# Mutations in an antibody Fv directed at a Drosophila DUF4806 domain-containing protein

The Fv covers a largely helical, strongly basic surface of a DUF4806 domain-containing protein from Drosophila. Arginines and a lysine lie among exposed aromatic and aliphatic side chains, and neighboring loops present further arginines. All structures and outcomes described here are computed, and none is measured.

Target sequence: MVALRSEIGSIKAKVCGEIRKPKVVLPCPPLTTIEELDHFEHSLQEESFFKNVIAELMMSGEKAFDKWIRSSWRSIVSDEVARQCSWRGTEEKKCIRGLRVTLAIRTGFKERFSLEDADFDRITQKFFQYAQDRV

Starting Fv: VH: QVQLVQSGAEVKKPGSSVKVSCKASGYTFSNYYIHWVRQAPGQGLEWMGEINPKYNETDYNQRFKGRVTITADESTSTAYMELSSLRSEDTAVYYCARALGKNDDILAIWGQGTLVTVSS VL: DIVMTQTPLSLSVTPGQPASISCRSSQSVELDPGINLLHWYLQKPGQSPQLLIYEASKRFSGVPDRFSGSGSGTDFTLKISRVEAEDVGVYYCMQTLFLPPTFGQGTKLEIK

This is the structural model for those sequences.
Amino acid sequence: MVALRSEIGSIKAKVCGEIRKPKVVLPCPPLTTIEELDHFEHSLQEESFFKNVIAELMMSGEKAFDKWIRSSWRSIVSDEVARQCSWRGTEEKKCIRGLRVTLAIRTGFKERFSLEDADFDRITQKFFQYAQDRV
Amino acid sequence: QVQLVQSGAEVKKPGSSVKVSCKASGYTFSNYYIHWVRQAPGQGLEWMGEINPKYNETDYNQRFKGRVTITADESTSTAYMELSSLRSEDTAVYYCARALGKNDDILAIWGQGTLVTVSS
Amino acid sequence: DIVMTQTPLSLSVTPGQPASISCRSSQSVELDPGINLLHWYLQKPGQSPQLLIYEASKRFSGVPDRFSGSGSGTDFTLKISRVEAEDVGVYYCMQTLFLPPTFGQGTKLEIK
Repeated sequence: MVALRSEIGSIKAKVCGEIRKPKVVLPCPPLTTIEELDHFEHSLQEESFFKNVIAELMMSGEKAFDKWIRSSWRSIVSDEVARQCSWRGTEEKKCIRGLRVTLAIRTGFKERFSLEDADFDRITQKFFQYAQDRV
Repeated sequence: QVQLVQSGAEVKKPGSSVKVSCKASGYTFSNYYIHWVRQAPGQGLEWMGEINPKYNETDYNQRFKGRVTITADESTSTAYMELSSLRSEDTAVYYCARALGKNDDILAIWGQGTLVTVSS
Repeated sequence: DIVMTQTPLSLSVTPGQPASISCRSSQSVELDPGINLLHWYLQKPGQSPQLLIYEASKRFSGVPDRFSGSGSGTDFTLKISRVEAEDVGVYYCMQTLFLPPTFGQGTKLEIK
């Protein structure tokens, strides 16, 4: 599988002359503090970075839409960050609903699965609601 | 004691609307979601929607979108469900229920139910 | 919508004997390992539903320990170790991972 994918990438480079590879833009490891999330959020204001994040998220092979959503969030935020967030926010928790990272993941979700915003929003809400139970 | 008390039974004609009330007591009303569930005679349970009373934010079963409106009045600790354009198929017992914890969908406390009969 | 399928739809049990009710979902309702958003309710004759089990296996306050829940993913079971007369009614499973939350069609428990 890995060797085959490398071989395909090499063939494309030869045929197209100039295949633009997505930059590695997802954090490694996933973000560990709210401050890191705020910095990532600020970077997402730049449109090319935003698109590159979406492109990298869409490389996942996960076929179940709910698992795809959760894995996308896990690739960006640690459980420590997630437990400090909630969909609507509180005095103690950062609001996720309006973030550009949320929009990026939703955009990839809708392109891949052709499902409704409400489906994405529901799974995201549950991911953050149960974050404390995961730590 | 945590309690949800609903308004009384109603008889309605097709095409009209009904508004069922759900008065909460024994807890801080704004801290818990209120859900609405209906049950047609001899049938199972169907989730209709929910409201976060703190922010007046709602979510609906798409089957009812456009006909159902859920509201809450914090000053009276009362939630409301209004169903419009009634049809005979809307004849059911309508329940309100409170979440077990803050912001969850685990229906721990239930009202007594309100029978709405739609007949011509 | 996620379809929740209960079996059997009806059962008659001699008092003191065990009972078992199955609930299967059309898709996995496991949010994370060990966290399944599947709940069980009992509706006794003439009453509102009451919560029995939440998150597959957690017993709600005041529910007798003869009730237990198990399972994960798509397959769940509610067990009553010794059925009593007060257990008569209709049992419903409910998933809350996907919008809209959906109930099973119900299992009527009767005393023989």

Numbering is sequential along each chain. Binder residues carry the prefix VH or VL, and unprefixed residues belong to the target. Each variant is built on and compared with the working design, meaning the best design so far, initially the starting Fv.

## VL L97I and VL F98V

Once VL L97I and VL F98V are introduced, the predicted interaction weakens sharply. In the working design, VL L97 in CDR-L3 rests against I123 and K126 and makes a backbone hydrogen bond to R122, while VL F98 covers F65, D66 and I123. The variant cannot be placed reliably. Its β-branched side chains may fill this patch poorly, though their effects cannot be separated.

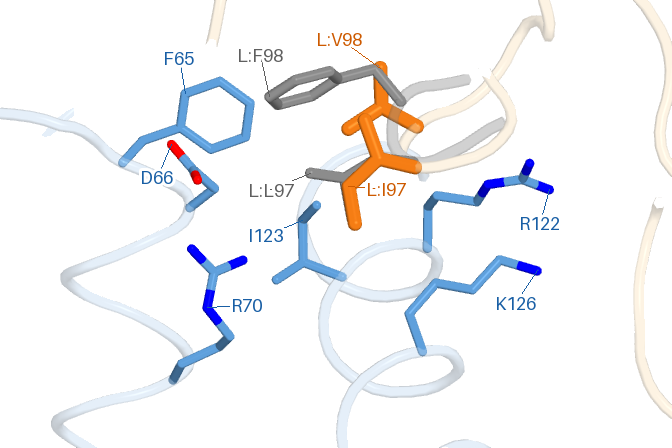
VL L97I and VL F98V are laid onto the earlier pose near F65, D66, I123 and K126, with old side chains gray, new ones orange and target residues blue. Dashes in these pictures mark polar contacts in a single prediction; a bond that most other predictions lack is treated as absent in the text.

## VL D32K and VL E55D

Relative to the working design, VL D32K with VL E55D seems to strongly disfavor complex formation in the model. VL D32 in CDR-L1 forms salt bridges with R74 and R134, and VL E55 in CDR-L2 hydrogen-bonds to Y130. No dependable pose emerges for the variant. Lysine would plausibly be repelled by the arginines, and the shorter aspartate may not reach the tyrosine.

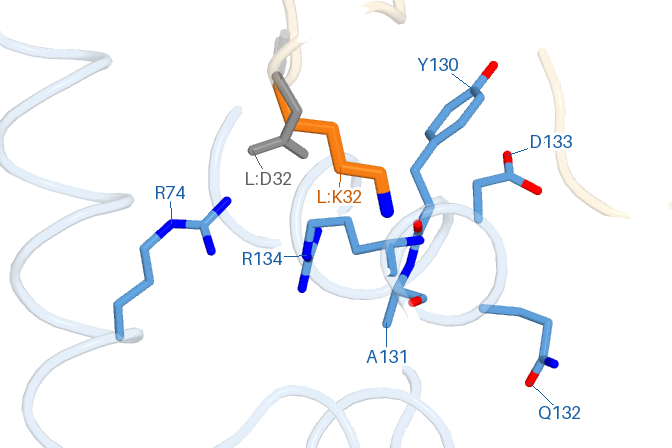
VL D32K is superposed on the earlier pose beside R74, Y130 and R134.

## VH N52E and VL F98E

VH N52E with VL F98E is predicted to be detrimental to binding. Beforehand, VH N52 in CDR-H2 only grazes R88, and VL F98 lies over F65, D66 and I123. The variant adopts a different pose: VH E52 pairs with R70 but sits near the like-charged D66, while VL E98 hydrogen-bonds to S86. Trading an aromatic ring for a charge may remove an anchor of the original orientation.

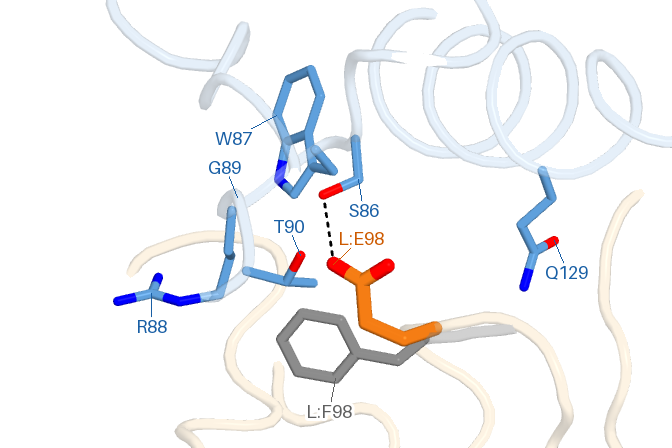
VL F98E is shown near S86, W87 and R88, with the old binder laid onto the new pose.

## VL L31I and VL F98S

The main point about VL L31I with VL F98S is that the pair greatly weakens the modelled interaction. VL L31 in CDR-L1 nestles among R70, K126 and Y130, with a backbone hydrogen bond to R70. The variant's placement is too uncertain to give new contacts. Isoleucine preserves hydrophobic bulk, whereas serine gives up the ring covering F65 and I123, so VL F98S is the likelier cause.

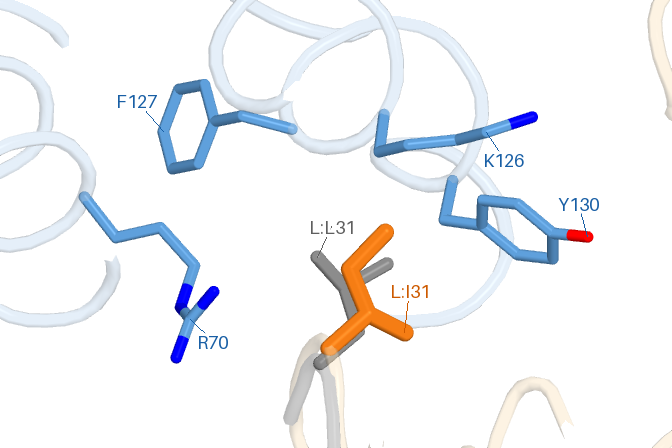
VL L31I is overlaid on the earlier pose among R70, K126, F127 and Y130.

## VH D104T and VL L97E

It would seem that VH D104T and VL L97E leave predicted affinity far lower. VH D104 in CDR-H3 merely brushes Q129, while VL L97 lies against I123 and K126. The variant has no well-defined binding mode. A carboxylate may be costly to bury beside I123, even on a basic surface, although the threonine could also contribute.

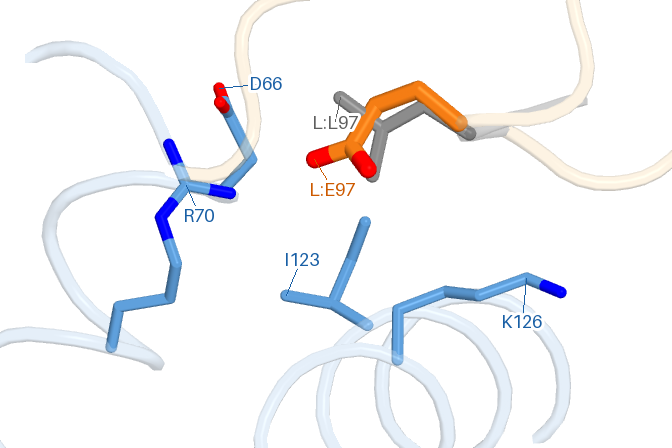
VL L97E is placed on the earlier pose near D66, R70, I123 and K126.

## VL D32S and VL L37P

VL D32S with VL L37P yields a binder expected to grip the target much less firmly. Serine cannot reproduce the salt bridges from VL D32 to R74 and R134. Proline replaces a leucine that leans on K126 and Y130, and it may also distort CDR-L1. Without a trustworthy pose for the variant, either explanation remains possible.

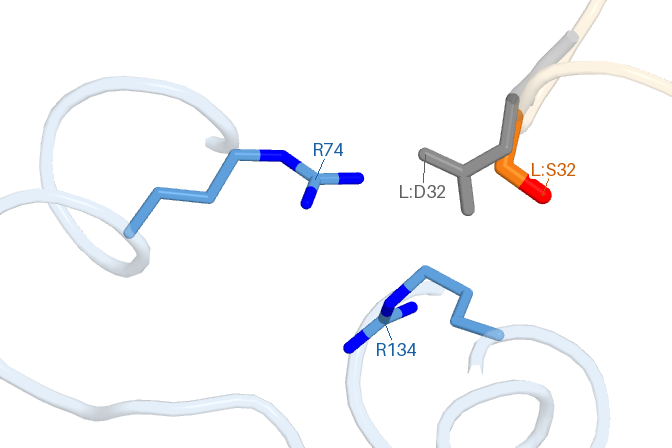
VL D32S is laid onto the earlier pose next to R74 and R134.

## VH D105R and VL T96S

Once VH D105R and VL T96S are in place, the computed interaction becomes far weaker. VH D105 forms salt bridges with R122 and K126, and VL T96 makes a backbone hydrogen bond to R122. The variant's orientation is unresolved. Serine could in principle keep a backbone bond, so the stronger suspicion falls on setting an arginine against positive charges.

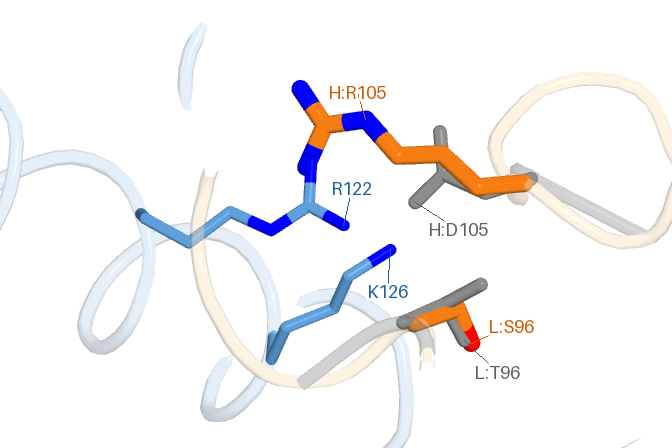
VH D105R and VL T96S are superposed on the earlier pose beside R122 and K126.

## VH E57Y and VH D105P

VH E57Y with VH D105P appears to heavily disfavor the predicted complex. VH E57 in CDR-H2 pairs with R88 and R97 in the target's loops, much as VH D105 pairs with R122 and K126. No credible pose is found, plausibly because both basic sites lose a partner, and proline may also strain CDR-H3. The starting Fv remains the working design.

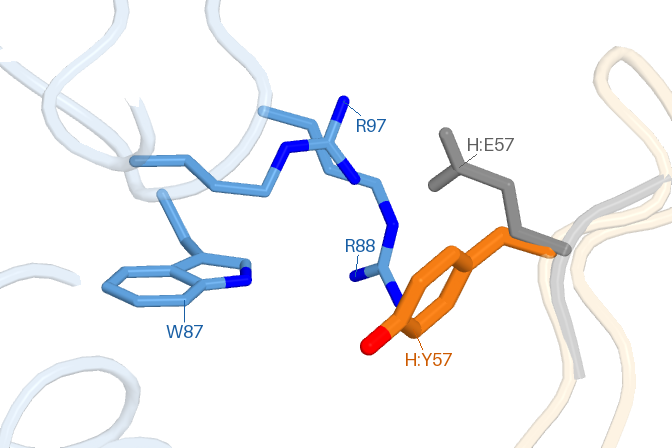
VH E57Y is overlaid on the earlier pose near W87, R88 and R97.

## VH N103D and VL L31I

VH N103D with VL L31I is likely, by prediction, to be beneficial for binding. VH N103 makes a backbone hydrogen bond to Q129, whereas VH D103 rests against that residue in this model. VL I31 keeps the leucine's contacts with R70, K126 and Y130. These small changes do not explain the gain, though added negative charge may suit the basic surface. Both mutations enter the working design.

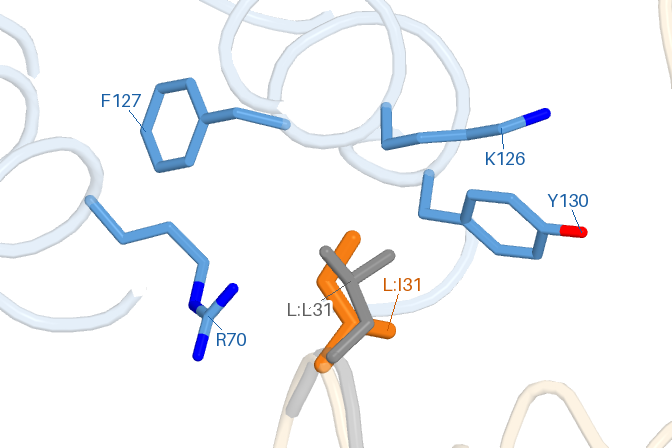
VL L31I is shown among R70, K126, F127 and Y130.

## VH D104S and VH L107A

What stands out about VH D104S with VH L107A is that the pair strengthens the predicted interaction. VH 104 only skims Q129 before and after, and VH 107 makes no lasting target contact in either form. Elsewhere, VL L37 regains contact with K126 and VL E55 its hydrogen bond to Y130, both seen in the starting Fv, while VL I31 loses K126. Smaller CDR-H3 side chains may act indirectly by letting VL settle differently. Both mutations are carried forward.

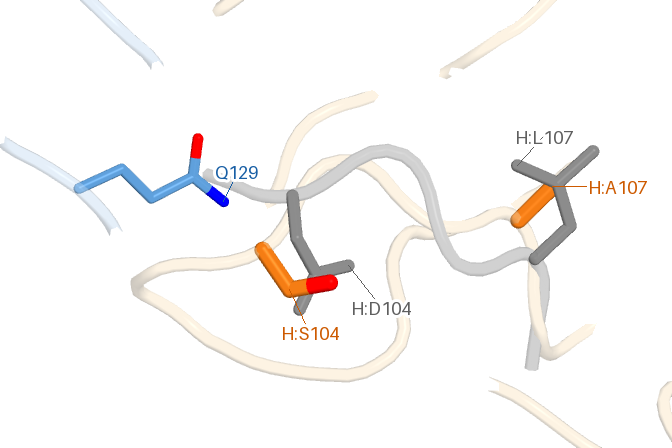
VH D104S and VH L107A are shown with Q129.

## VL I31L and VL F98L

VL I31L with VL F98L would seem to leave computed affinity lower. The restored VL L31 keeps Y130, touches K126 and exchanges packing against R70 for a backbone hydrogen bond. VL L98 still meets F65 and D66 but no longer reaches I123. VL I35 also loses D133, and VL L97 loses K126. Leucine may be an incomplete substitute for the ring, though the reversion could share responsibility. Neither mutation is kept.

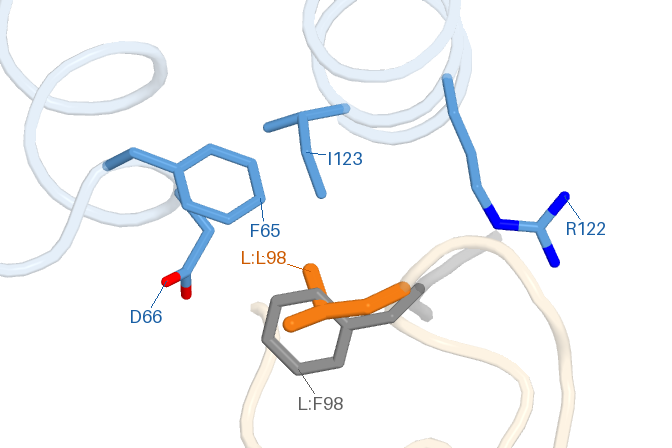
VL F98L is shown beside F65, D66, R122 and I123.

## VH Y55D and VL I31H

VH Y55D with VL I31H gives a binder modelled to hold the target less firmly. VH Y55 lies along R88 and hydrogen-bonds to the G89 backbone, and aspartate trades these contacts for a salt bridge with R97. VL H31 retains R70 and Y130, adds K126 and F127, and forms backbone-mediated hydrogen bonds with R70 and K126, while VL L97 loses K126. The contacts do not clearly explain the decline, but burying a polar imidazole may carry a cost. The working design stands.

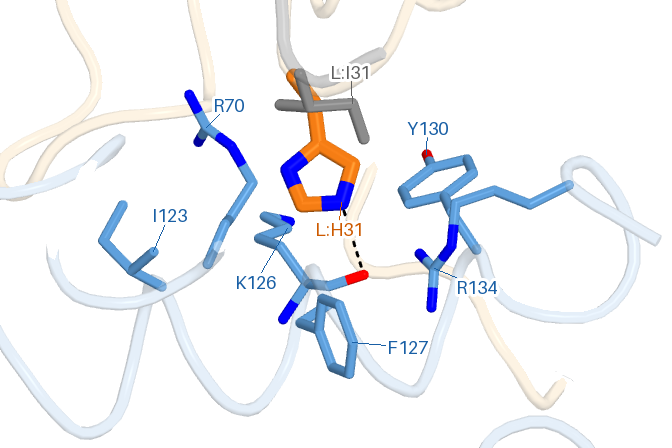
VL I31H is shown with R70, K126, F127 and Y130.

## VH N52F and VL I31H

Once VH N52F and VL I31H are introduced, the predicted interaction persists essentially unaltered. VH N52 has no stable partner, whereas VH F52 lies against R88. VL H31 repeats its contacts from the preceding variant and adds a further hydrogen bond to R70. VL T96 gains a backbone hydrogen bond to K126, which VL L97 again loses as a neighbor. A useful phenylalanine may be offsetting an unfavorable histidine, or both may be nearly neutral. The variant is not adopted.

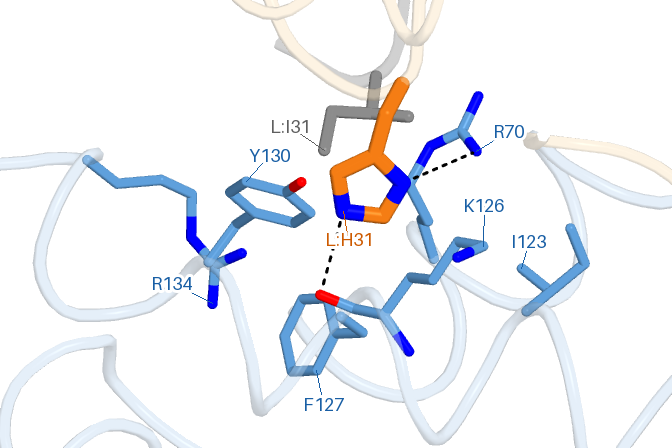
VL I31H is shown amid R70, I123, K126, F127, Y130 and R134.

## VH S104L and VL F98E

Relative to the working design, VH S104L with VL F98E is predicted to strongly disfavor complex formation. VH L104, like the serine, hardly reaches Q129, but VL E98 loses the ring's hold on F65, D66 and I123. The pose shifts, and VH N52 and VH Y55 gain contacts around R88 and R97. Meanwhile VH D105 loses its salt bridge with R122, and VL I31 and VL E55 part from Y130. This again suggests that VL F98 helps seat the Fv on the helices. Both mutations are dropped.

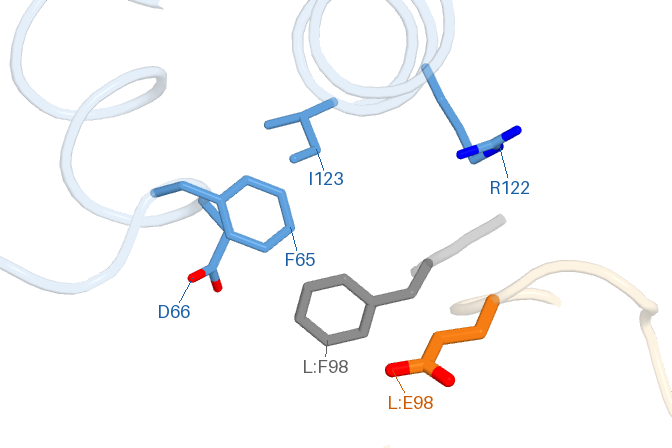
VL F98E is shown with F65, D66, R122 and I123.

## VH D103S and VL L97K

VH D103S with VL L97K is expected to be highly detrimental to binding. VH D103 makes a backbone hydrogen bond to Q129 in the current working design, and serine preserves it. VL K97 stays against I123 and gains a salt bridge with D66, but it loses K126 and the backbone bond to R122, and it approaches the like-charged R70. Both mutations make the Fv more positive, which probably suits this surface poorly. Neither is retained.

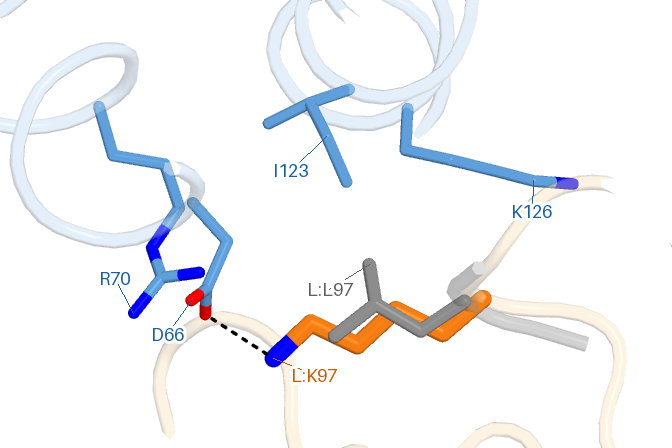
VL L97K is shown among D66, R70, I123 and K126.

## VH N52F and VH Y55D

The thing to know about VH N52F with VH Y55D is that the pair strengthens the modelled interaction. VH F52 rests against R88, where asparagine has no persistent contact. VH D55 replaces the tyrosine's contacts at R88 and G89 with salt bridges to R88 and R97. VH E57 gains a hydrogen bond to W87 and VL L99 meets A118, although VL L97 loses K126.

Neither mutation improves the prediction when paired with VL I31H. The histidine may mask their benefit, or the phenyl ring may position R88 for the aspartate. Both mutations are kept.

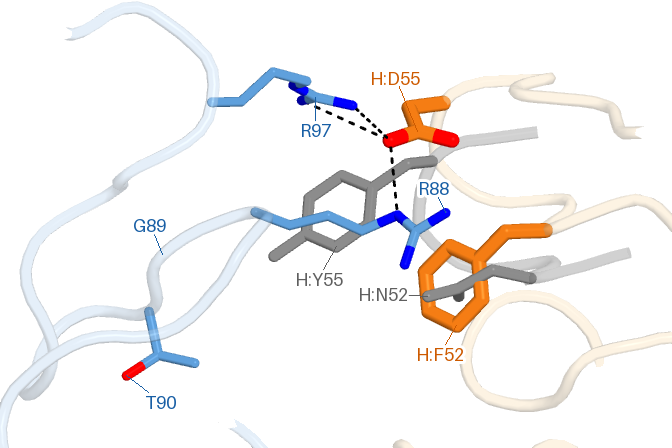
VH Y55D and VH N52F are shown beside R88, G89, T90 and R97.

## The resulting Fv

The best design carries VH N52F, VH Y55D, VH N103D, VH D104S, VH L107A and VL L31I. It is predicted to bind far better than the starting Fv, and its interface is modelled with confidence.

Final Fv: VH: QVQLVQSGAEVKKPGSSVKVSCKASGYTFSNYYIHWVRQAPGQGLEWMGEIFPKDNETDYNQRFKGRVTITADESTSTAYMELSSLRSEDTAVYYCARALGKDSDIAAIWGQGTLVTVSS VL: DIVMTQTPLSLSVTPGQPASISCRSSQSVEIDPGINLLHWYLQKPGQSPQLLIYEASKRFSGVPDRFSGSGSGTDFTLKISRVEAEDVGVYYCMQTLFLPPTFGQGTKLEIK

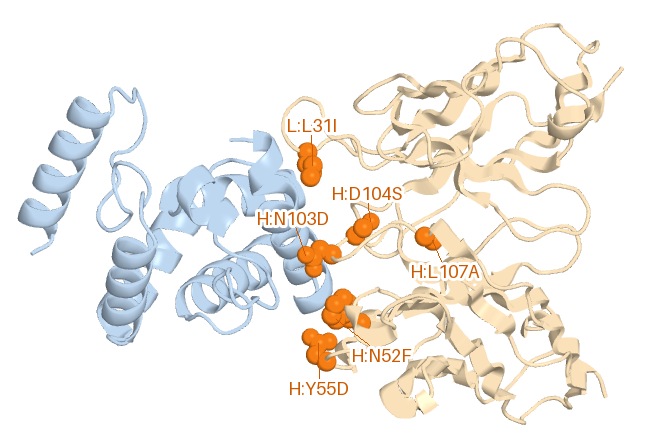
The whole final complex is shown with the target pale blue, the binder pale orange and the side chains that differ from the start as orange spheres.

## What the predictions favor on this surface

The predictions favor carboxylates facing the basic clusters: VH D55 and VH E57 at R88 and R97, VH D105 at R122 and K126, VH E50 at R122, and VL D32 near R74 and R134. Aromatic residues complete the R88 site, with VH F52 lying against it and VH Y33 hydrogen-bonding to it and to Q125.

On the helices, they favor an aromatic VL F98 over F65 and D66, an aliphatic VL L97 beside I123, and aliphatic VL I31, VL I35 and VL L37 around Y130, which also hydrogen-bonds to VL E55. Backbone bonds tie CDR-L3 to R122 and K126, and VH D103 to Q129. Small side chains appear to suit VH 104 and VH 107.

Because mutations come in pairs, these individual preferences are inferences. The predictions argue against charge at VL 97, smaller or polar residues at VL 98, removal or reversal of the salt-bridging acids, and proline at VL 37 or VH 105. Extra contacts alone, as with VL H31, do not ensure better predicted binding.